Side-chain changes in a nanobody directed at a plasmid stabilization protein

The target is a plasmid stabilization protein. Its binding site combines an N-terminal strand with a neighboring helical surface, where hydrophobic side chains lie among polar and charged ones.

Target sequence: MKIRYSKTALKFLNKLDKKSVSRIVSGIEGLTQKPPVGDIKVMQGLQDGTMRLRVGGWRVIYRYTEENKLEVLLVLEIGNRGDIYK

The binder is a nanobody (VHH) with the starting sequence: QVQLVESGGGMVQPGGSLRLSCAASGFTLSDYWMSWVRRAPGKGPEWVSVILYSDISMSYADSVEGRFTISRDNAKNTLYLQMNSLKPEDTALYYCARYKGKSGPTDFDYWGQGTQVTVSS

A model of the two together, with the target as the first chain:
Amino acid sequence: MKIRYSKTALKFLNKLDKKSVSRIVSGIEGLTQKPPVGDIKVMQGLQDGTMRLRVGGWRVIYRYTEENKLEVLLVLEIGNRGDIYK
Amino acid sequence: QVQLVESGGGMVQPGGSLRLSCAASGFTLSDYWMSWVRRAPGKGPEWVSVILYSDISMSYADSVEGRFTISRDNAKNTLYLQMNSLKPEDTALYYCARYKGKSGPTDFDYWGQGTQVTVSS
Repeated sequence: MKIRYSKTALKFLNKLDKKSVSRIVSGIEGLTQKPPVGDIKVMQGLQDGTMRLRVGGWRVIYRYTEENKLEVLLVLEIGNRGDIYK
Repeated sequence: QVQLVESGGGMVQPGGSLRLSCAASGFTLSDYWMSWVRRAPGKGPEWVSVILYSDISMSYADSVEGRFTISRDNAKNTLYLQMNSLKPEDTALYYCARYKGKSGPTDFDYWGQGTQVTVSS
């Protein structure tokens, strides 16, 4: 399963040091396993399959999608605990 | 010394395929985010794709999504762009570029000289 990052998620990651990016990306890679591995919750009030992964003090908003008949993990946003509301 | 050398460009008909290569020397590709950027005649640079530190973490411009695939061979220290279903608007000079690790998708510190792709009947 390949992981695609939104422009917003890329912009957030590009501000972090390499160690922090590696921790977040490693946590996201756990979501490609069957069953998915991580501190996962479904986002309340959304019916589109949007989910949340917690990695330390960071939160990852994601969903599964299909591109060219292949499963893709789409990372929609990444942020600090208080910032993802926006 | 850091060098990036692109190759694999050429002339193809619409609907055709090409695979571009970018041979890196002087650094390890997987230590950096790497991008393909293209410049069409009379236009400014357009970001095409990025691959992060992981072989499965990438992103694409909307105009190429589903048609282009970025990949990396760490043993050869070489970046690739597989281009399928090529269109005349894909005609451009294609560069590989290394991210500096700053905010902004255009903060590159090293570029290749580029390889020309021409899609024409």

Residues are numbered sequentially along each chain, without an antibody numbering scheme. Initially, the binder's second complementarity-determining region (CDR2) pairs its backbone with target Ile3 and Tyr5, while CDR1 and CDR3 meet the helices. All structures and statements about binding here come from calculation, and none from experiment.

1. The design p.Tyr53Phe + p.Lys102Gln is predicted to bind far more weakly than the start. Binder Tyr53 in CDR2 originally rests against target Lys18 and Val21, while Lys102 in CDR3 only grazes target Asn14. The changes remove a hydroxyl and a positive charge, but no reliable complex emerges to show which loss matters.

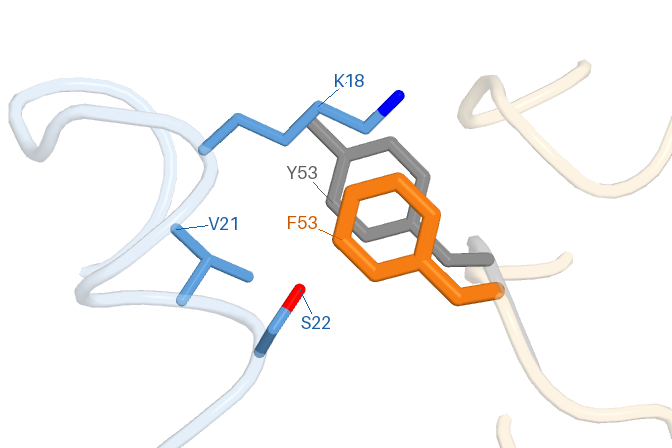
The p.Tyr53Phe site, with the old side chain in gray, the new in orange, and target Lys18, Val21 and Ser22 in blue. Each close-up shows one of several predicted models, with close polar atoms joined by dashes; the text counts only contacts that most of the models share.

2. The pair p.Lys102Tyr + p.Pro105Phe underperforms in silico. In CDR3, Tyr102 reaches target Asp17, and Phe105 brushes target Asn14 where proline had no lasting contact. Binder Asp31 and Trp33 also gain contacts, so the contacts do not explain the decline. The start remains the working design.

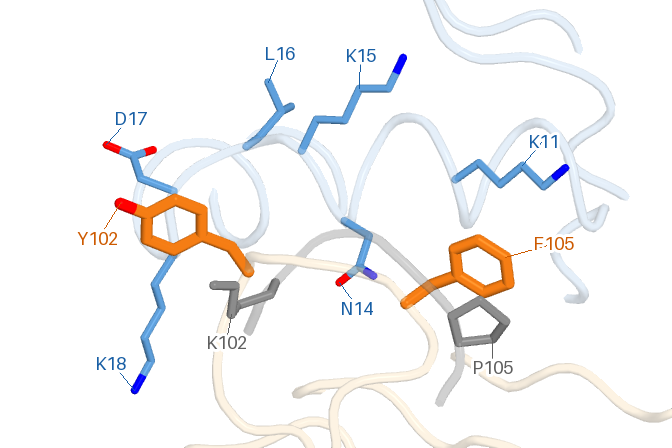
The changes p.Lys102Tyr + p.Pro105Phe near target Asn14 and Asp17, with the old binder superposed on the new pose.

3. The combination p.Leu29Phe + p.Tyr53Trp is predicted to bind more tightly and becomes the working design. Binder position 29, in CDR1, has no steady target contact before or after. Trp53 retains target Lys18 and Val21 and extends to Ser22 and Val25, suggesting that the larger indole covers this helix better. Among other shifts, binder Asp55 gains a salt bridge to target Lys2, while binder Asp31 loses its bridge to target Lys18. Neither change is tested alone.

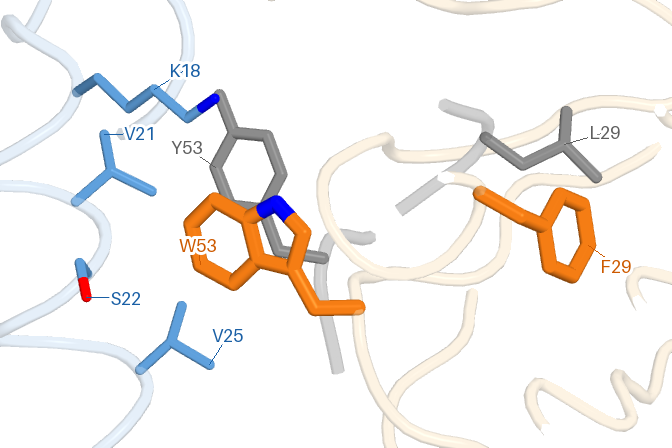
The changes p.Leu29Phe + p.Tyr53Trp, with target Lys18, Val21, Ser22 and Val25.

4. The calculation strongly disfavors p.Asp55Tyr + p.Ile56Leu. In the working design's CDR2, Asp55 pairs with target Lys2, and Ile56 lies against target Ile3 and Glu29. The variant cannot be placed with confidence. Losing the charge pair, reshaping the adjacent hydrophobic side chain, or both could be responsible.

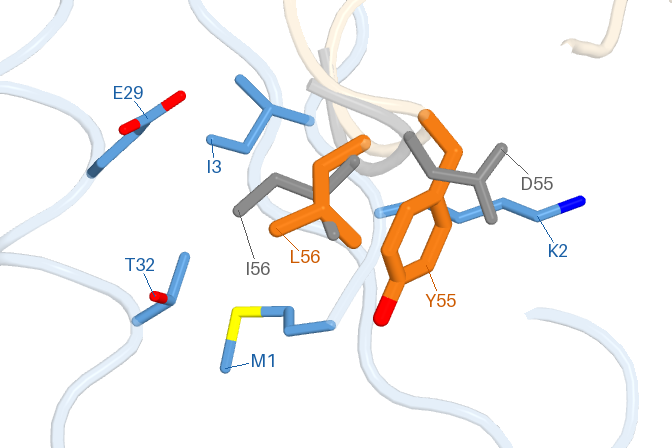
The changes p.Asp55Tyr + p.Ile56Leu beside target Lys2, Ile3 and Glu29.

5. Together, p.Met58Arg + p.Tyr99Gln are predicted to be very harmful. Binder Met58 lies against target Lys2 and forms backbone hydrogen bonds with Ile3 and Tyr5, while Tyr99 in CDR3 hydrogen-bonds to target Asn14. No dependable pose is found afterward. Arginine may be repelled by target Lys2 and Arg4, although the loss of Tyr99 could also contribute.

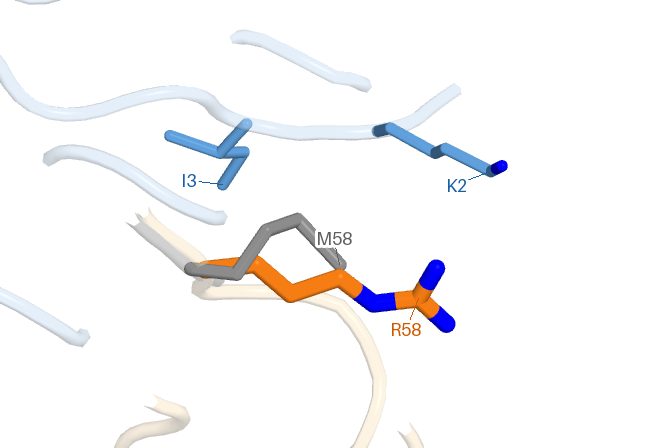
The change p.Met58Arg beside target Lys2 and Ile3.

6. The design p.Met58Asp + p.Lys102Tyr outperforms the working design in silico, and both changes are carried forward. Binder Asp58 preserves the backbone pairing and adds salt bridges to target Lys2 and Arg4, although binder Asp55 gives up its own bridge to Lys2. Binder Tyr102 settles against target Asp17 and Lys18. Charge complementarity along the basic strand is a plausible explanation, but this comparison cannot divide the credit.

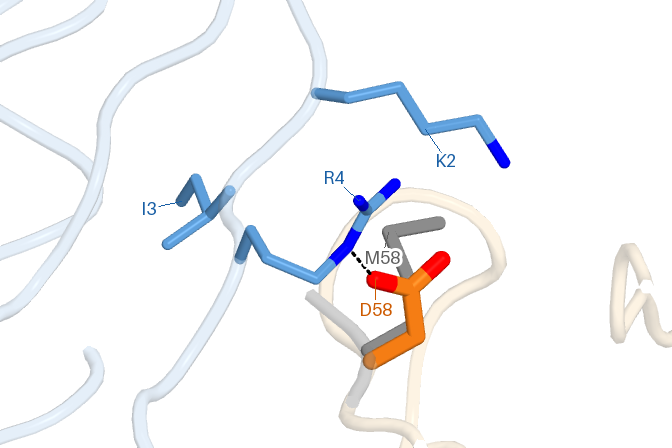
The change p.Met58Asp beside target Lys2, Ile3 and Arg4.

7. With p.Ser57Thr + p.Ser59Thr, the nanobody is predicted to bind far more weakly. Both CDR2 serines sit against target Tyr5, and Ser59 hydrogen-bonds to its backbone. Threonine keeps the hydroxyl but adds a methyl group close to the main chain, which may crowd the paired strands. Without a trustworthy pose, that explanation remains tentative.

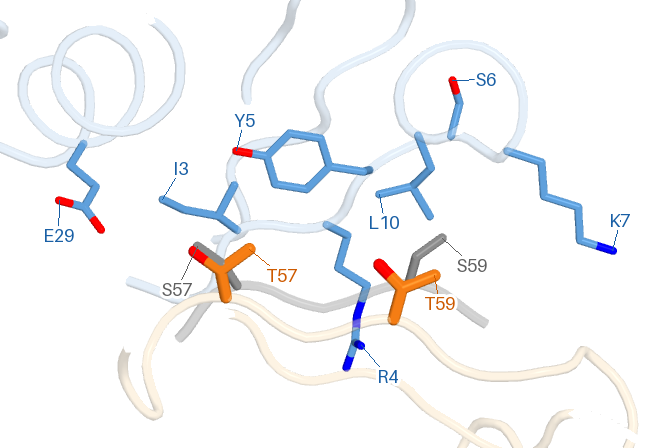
The changes p.Ser57Thr + p.Ser59Thr along target Ile3, Arg4, Tyr5 and Ser6.

8. The pair p.Ile56Gln + p.Asp58Met is disfavored by the calculation. Binder Gln56 maintains contact with target Ile3 and adds a hydrogen bond to the target Met1 backbone. Met58 keeps the strand pairing but cannot form salt bridges to target Lys2 and Arg4. The gains, including a restored bridge from binder Asp55, apparently fail to compensate.

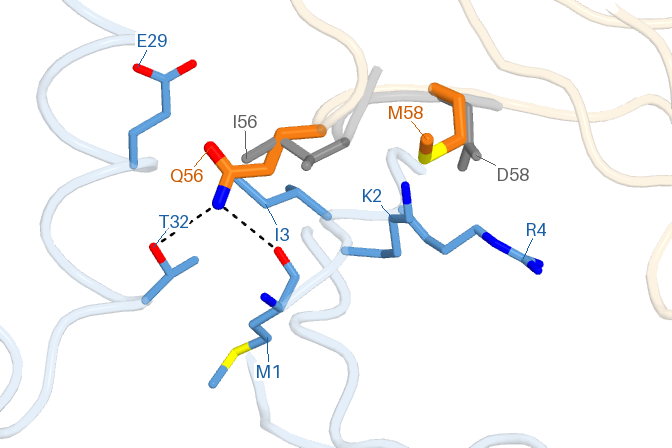
The changes p.Ile56Gln + p.Asp58Met along target Met1, Lys2, Ile3 and Arg4.

9. On its own, p.Pro105Phe is predicted to be harmless, with no clear benefit. Proline has no persistent target contact, the phenyl ring merely skims target Asn14, and binder Trp47 loses contact with target Leu10. A large hydrophobic group probably offers little when it has so little surface to cover. Pro105 stays.

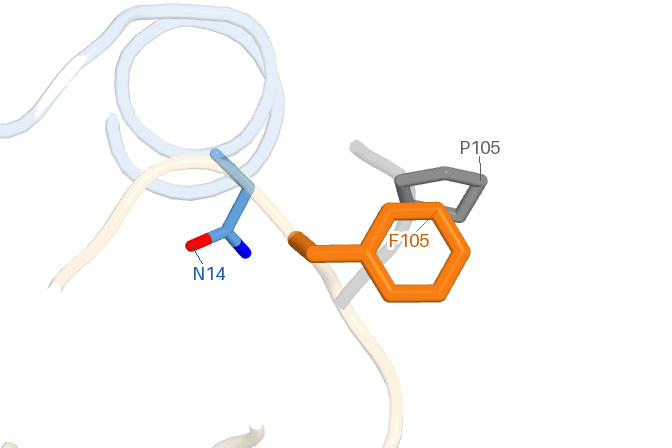
The change p.Pro105Phe near target Asn14.

10. The single change p.Ile56Asp underperforms in silico. The backbone hydrogen bond to target Ile3 survives, but packing against that residue disappears, as do the contact of binder Ser57 with target Tyr5 and the salt bridge from binder Asp62 to target Lys7. A short, charged side chain seems poorly suited to this hydrophobic neighbor, even on a basic strand.

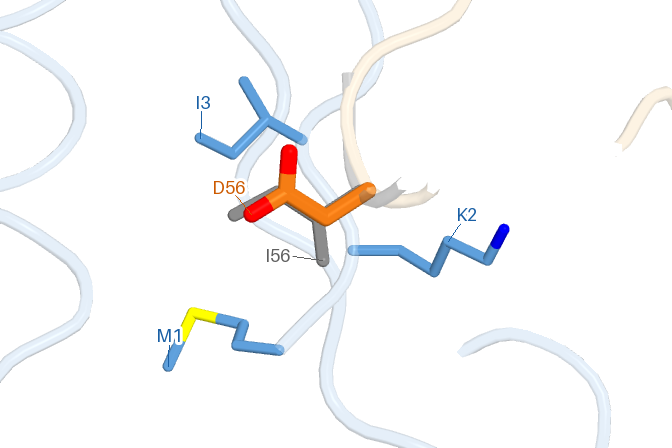
The change p.Ile56Asp beside target Met1, Lys2 and Ile3.

11. The change p.Val50Phe is predicted to be severely harmful. Binder Val50, at the start of CDR2, nestles against target Leu10, whereas the phenylalanine variant yields no credible complex. Both side chains are hydrophobic, so the likely problem is size: the ring may not fit where valine does.

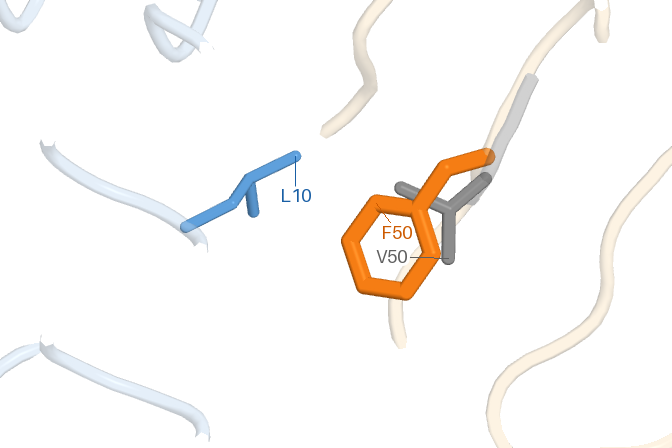
The change p.Val50Phe beside target Leu10.

12. The design p.Ile56Leu + p.Asp58Met is predicted to bind more weakly. Backbone pairing persists, but Leu56 no longer packs against target Ile3, and Met58 touches target Lys2 without the former bridges to Lys2 and Arg4. Polar contacts regained by binder Ser54, Asp55 and Ser57 appear insufficient. As in design 8, removing Asp58 accompanies a decline, though position 56 changes too.

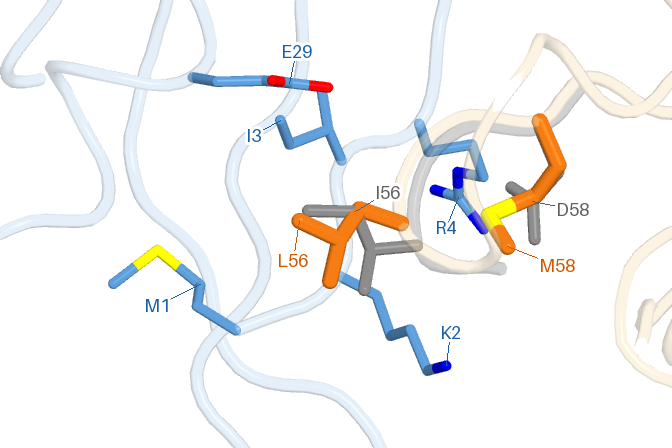
The changes p.Ile56Leu + p.Asp58Met beside target Lys2, Ile3 and Arg4.

13. The calculation is essentially indifferent to p.Tyr99Leu + p.Thr106Asn, and neither change is kept. Binder Tyr99 has only a glancing contact with target Asn14 at this stage, which leucine loses, and position 106 makes no steady contact in either form. A new backbone hydrogen bond from binder Gly104 to target Asn14 may offset reduced packing around target Leu10.

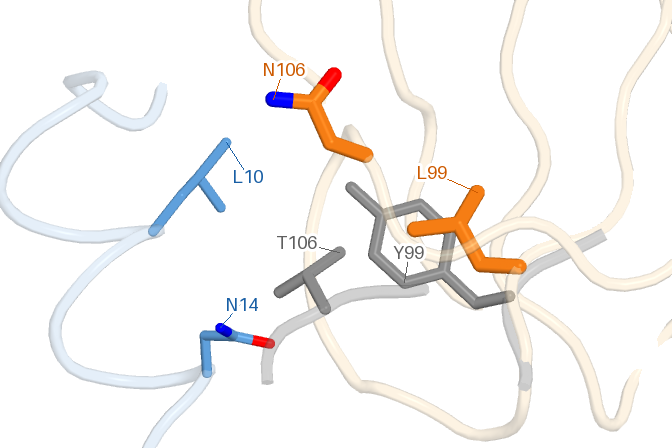
The changes p.Tyr99Leu + p.Thr106Asn, with target Leu10 and Asn14.

14. The change p.Tyr102Phe is predicted to be helpful and enters the working design. Without its hydroxyl, the ring still meets target Asp17 and Lys18 and now also reaches Val21. Binder Ser103 gains backbone hydrogen bonds with target Asn14 and Leu16, and binder Tyr99 hydrogen-bonds to Asn14. The less polar ring probably fits better against the helix, helping to seat the rest of CDR3.

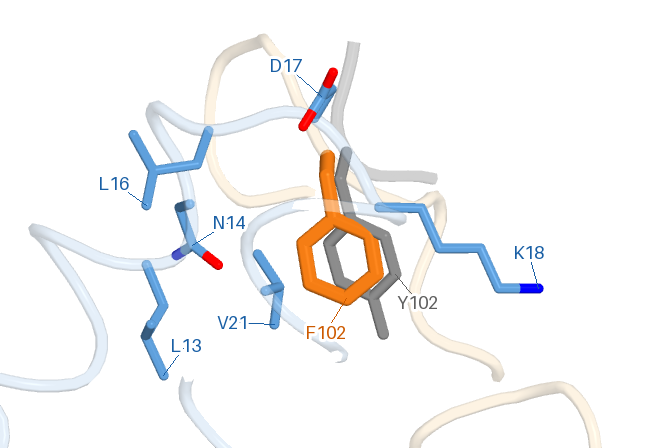
The change p.Tyr102Phe among target Asn14, Leu16, Asp17, Lys18 and Val21.

15. The pair p.Gly104Tyr + p.Thr106Ile performs about as well as the working design in silico and is not retained. Hydrogen bonds from binder Gly104 and Thr106 to target Asn14 give way to a light touch from tyrosine and packing from isoleucine. Binder Ser103 also loses its bonds to target Leu16 and Asp17. The contacts do not fully explain why these losses cost so little.

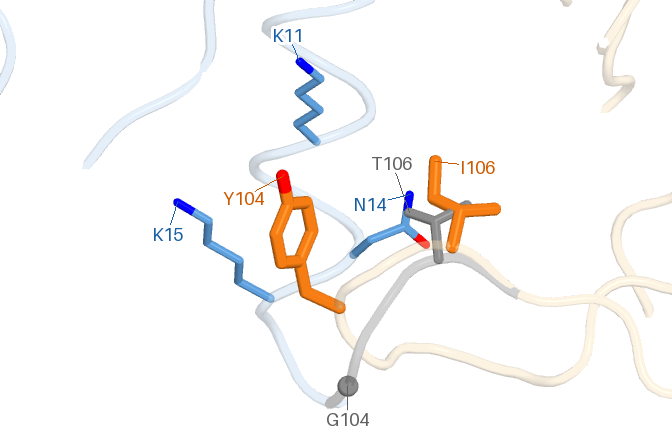
The changes p.Gly104Tyr + p.Thr106Ile near target Lys11, Asn14 and Lys15.

16. The change p.Asp58Glu is disfavored by the calculation. Glutamate keeps the backbone pairing and the bridge to target Lys2, but loses both the bridge to target Arg4 and the packing against it. Neighboring CDR2 residues gain contacts without rescuing the result. Since the charge is unchanged, the extra methylene probably misplaces the carboxylate.

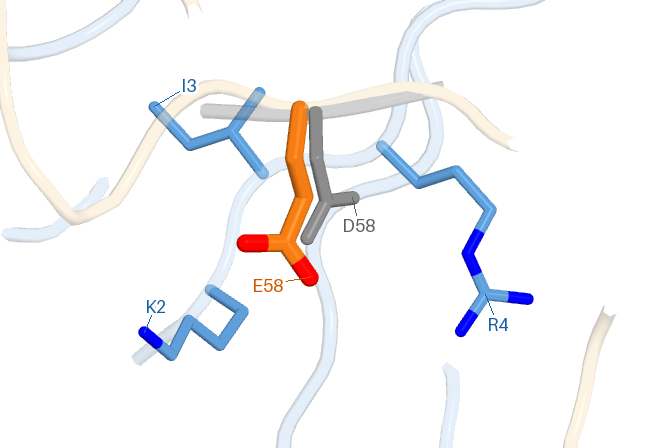
The change p.Asp58Glu beside target Lys2, Ile3 and Arg4.

17. The combination p.Ser59Asp + p.Phe102Trp is predicted to bind much more weakly, and its placement on the target is uncertain. Aspartate replaces the binder hydroxyl that bonds to the target Tyr5 backbone with a charged group, while tryptophan may be too large for the space beside target Asp17, Lys18 and Val21. Either could account for the result.

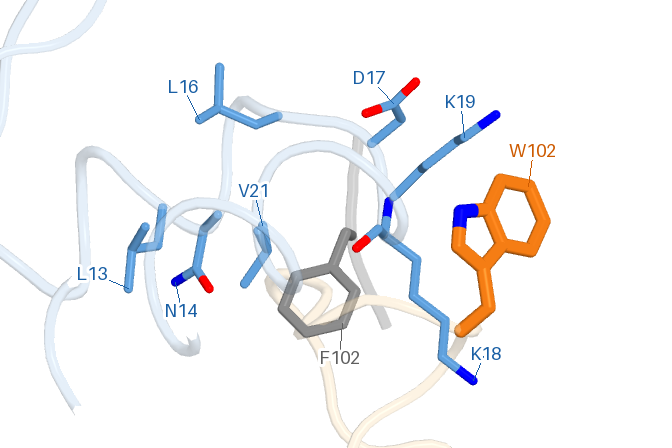
The change p.Phe102Trp near target Asp17, Lys18 and Val21, with the variant superposed on the earlier design's pose.

18. The design p.Trp53Leu + p.Ser103Arg greatly underperforms in silico. Leu53 holds none of tryptophan's contacts with target Lys18, Val21, Ser22 and Val25. Arg103 keeps a backbone bond to target Asn14 but loses serine's bonds to Leu16 and Asp17. CDR2 and CDR3 both give up contacts, so the penalty cannot be assigned to one change.

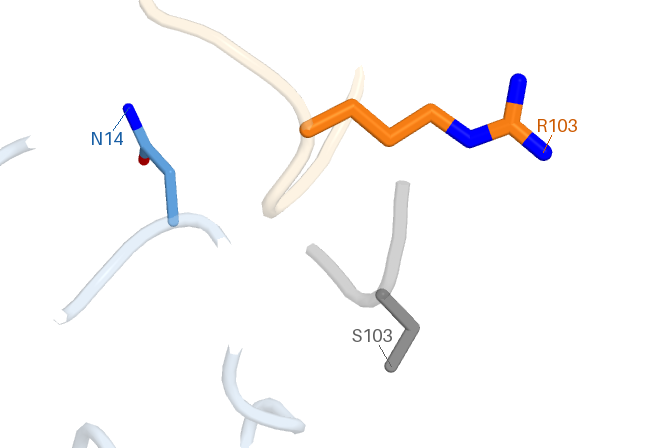
The change p.Ser103Arg near target Asn14, with the old binder superposed on the new pose.

The best design overall is design 14, which differs from the start by p.Leu29Phe + p.Tyr53Trp + p.Met58Asp + p.Lys102Phe. It is predicted to bind far more tightly than the start, through a confidently modelled interface.

Final sequence: QVQLVESGGGMVQPGGSLRLSCAASGFTFSDYWMSWVRRAPGKGPEWVSVILWSDISDSYADSVEGRFTISRDNAKNTLYLQMNSLKPEDTALYYCARYKGFSGPTDFDYWGQGTQVTVSS

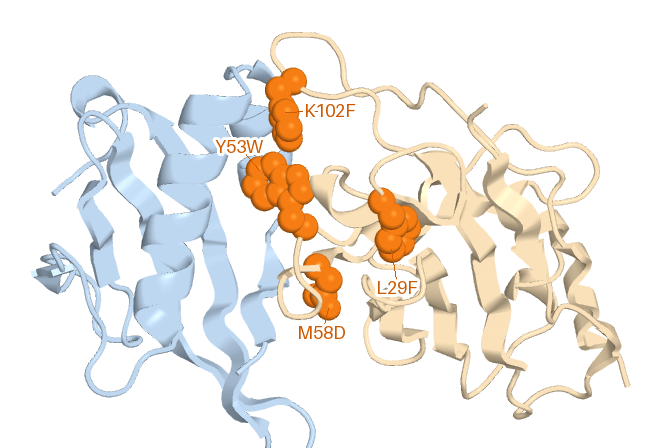
The final complex, with the target in pale blue, the binder in pale orange, and side chains that differ from the start as orange spheres.

Along the target's N-terminal strand, the predictions favor a binder that pairs its CDR2 backbone with Ile3 and Tyr5 and matches the side chains around them. That means isoleucine at binder position 56 against target Ile3, aspartate at 58 to bridge target Lys2 and Arg4, and small serines at 57 and 59 beside target Tyr5.

On the helices, they favor tryptophan at binder position 53 and phenylalanine at 102, both against target Lys18 and Val21. Compact Val50 joins binder Trp33 and Trp47 over target Leu10, and binder Ser103 hydrogen-bonds to the target backbone at Asn14, Leu16 and Asp17. Binder positions 99 and 104 to 106 appear more tolerant.

Single changes argue against a bulky ring at binder position 50, an acid at 56, a longer acid at 58 and a ring hydroxyl at 102. With less certainty, because the evidence comes from paired changes, the predictions also discourage a smaller side chain at 53, a neutral or positive one at 58, and added bulk at 57 and 59.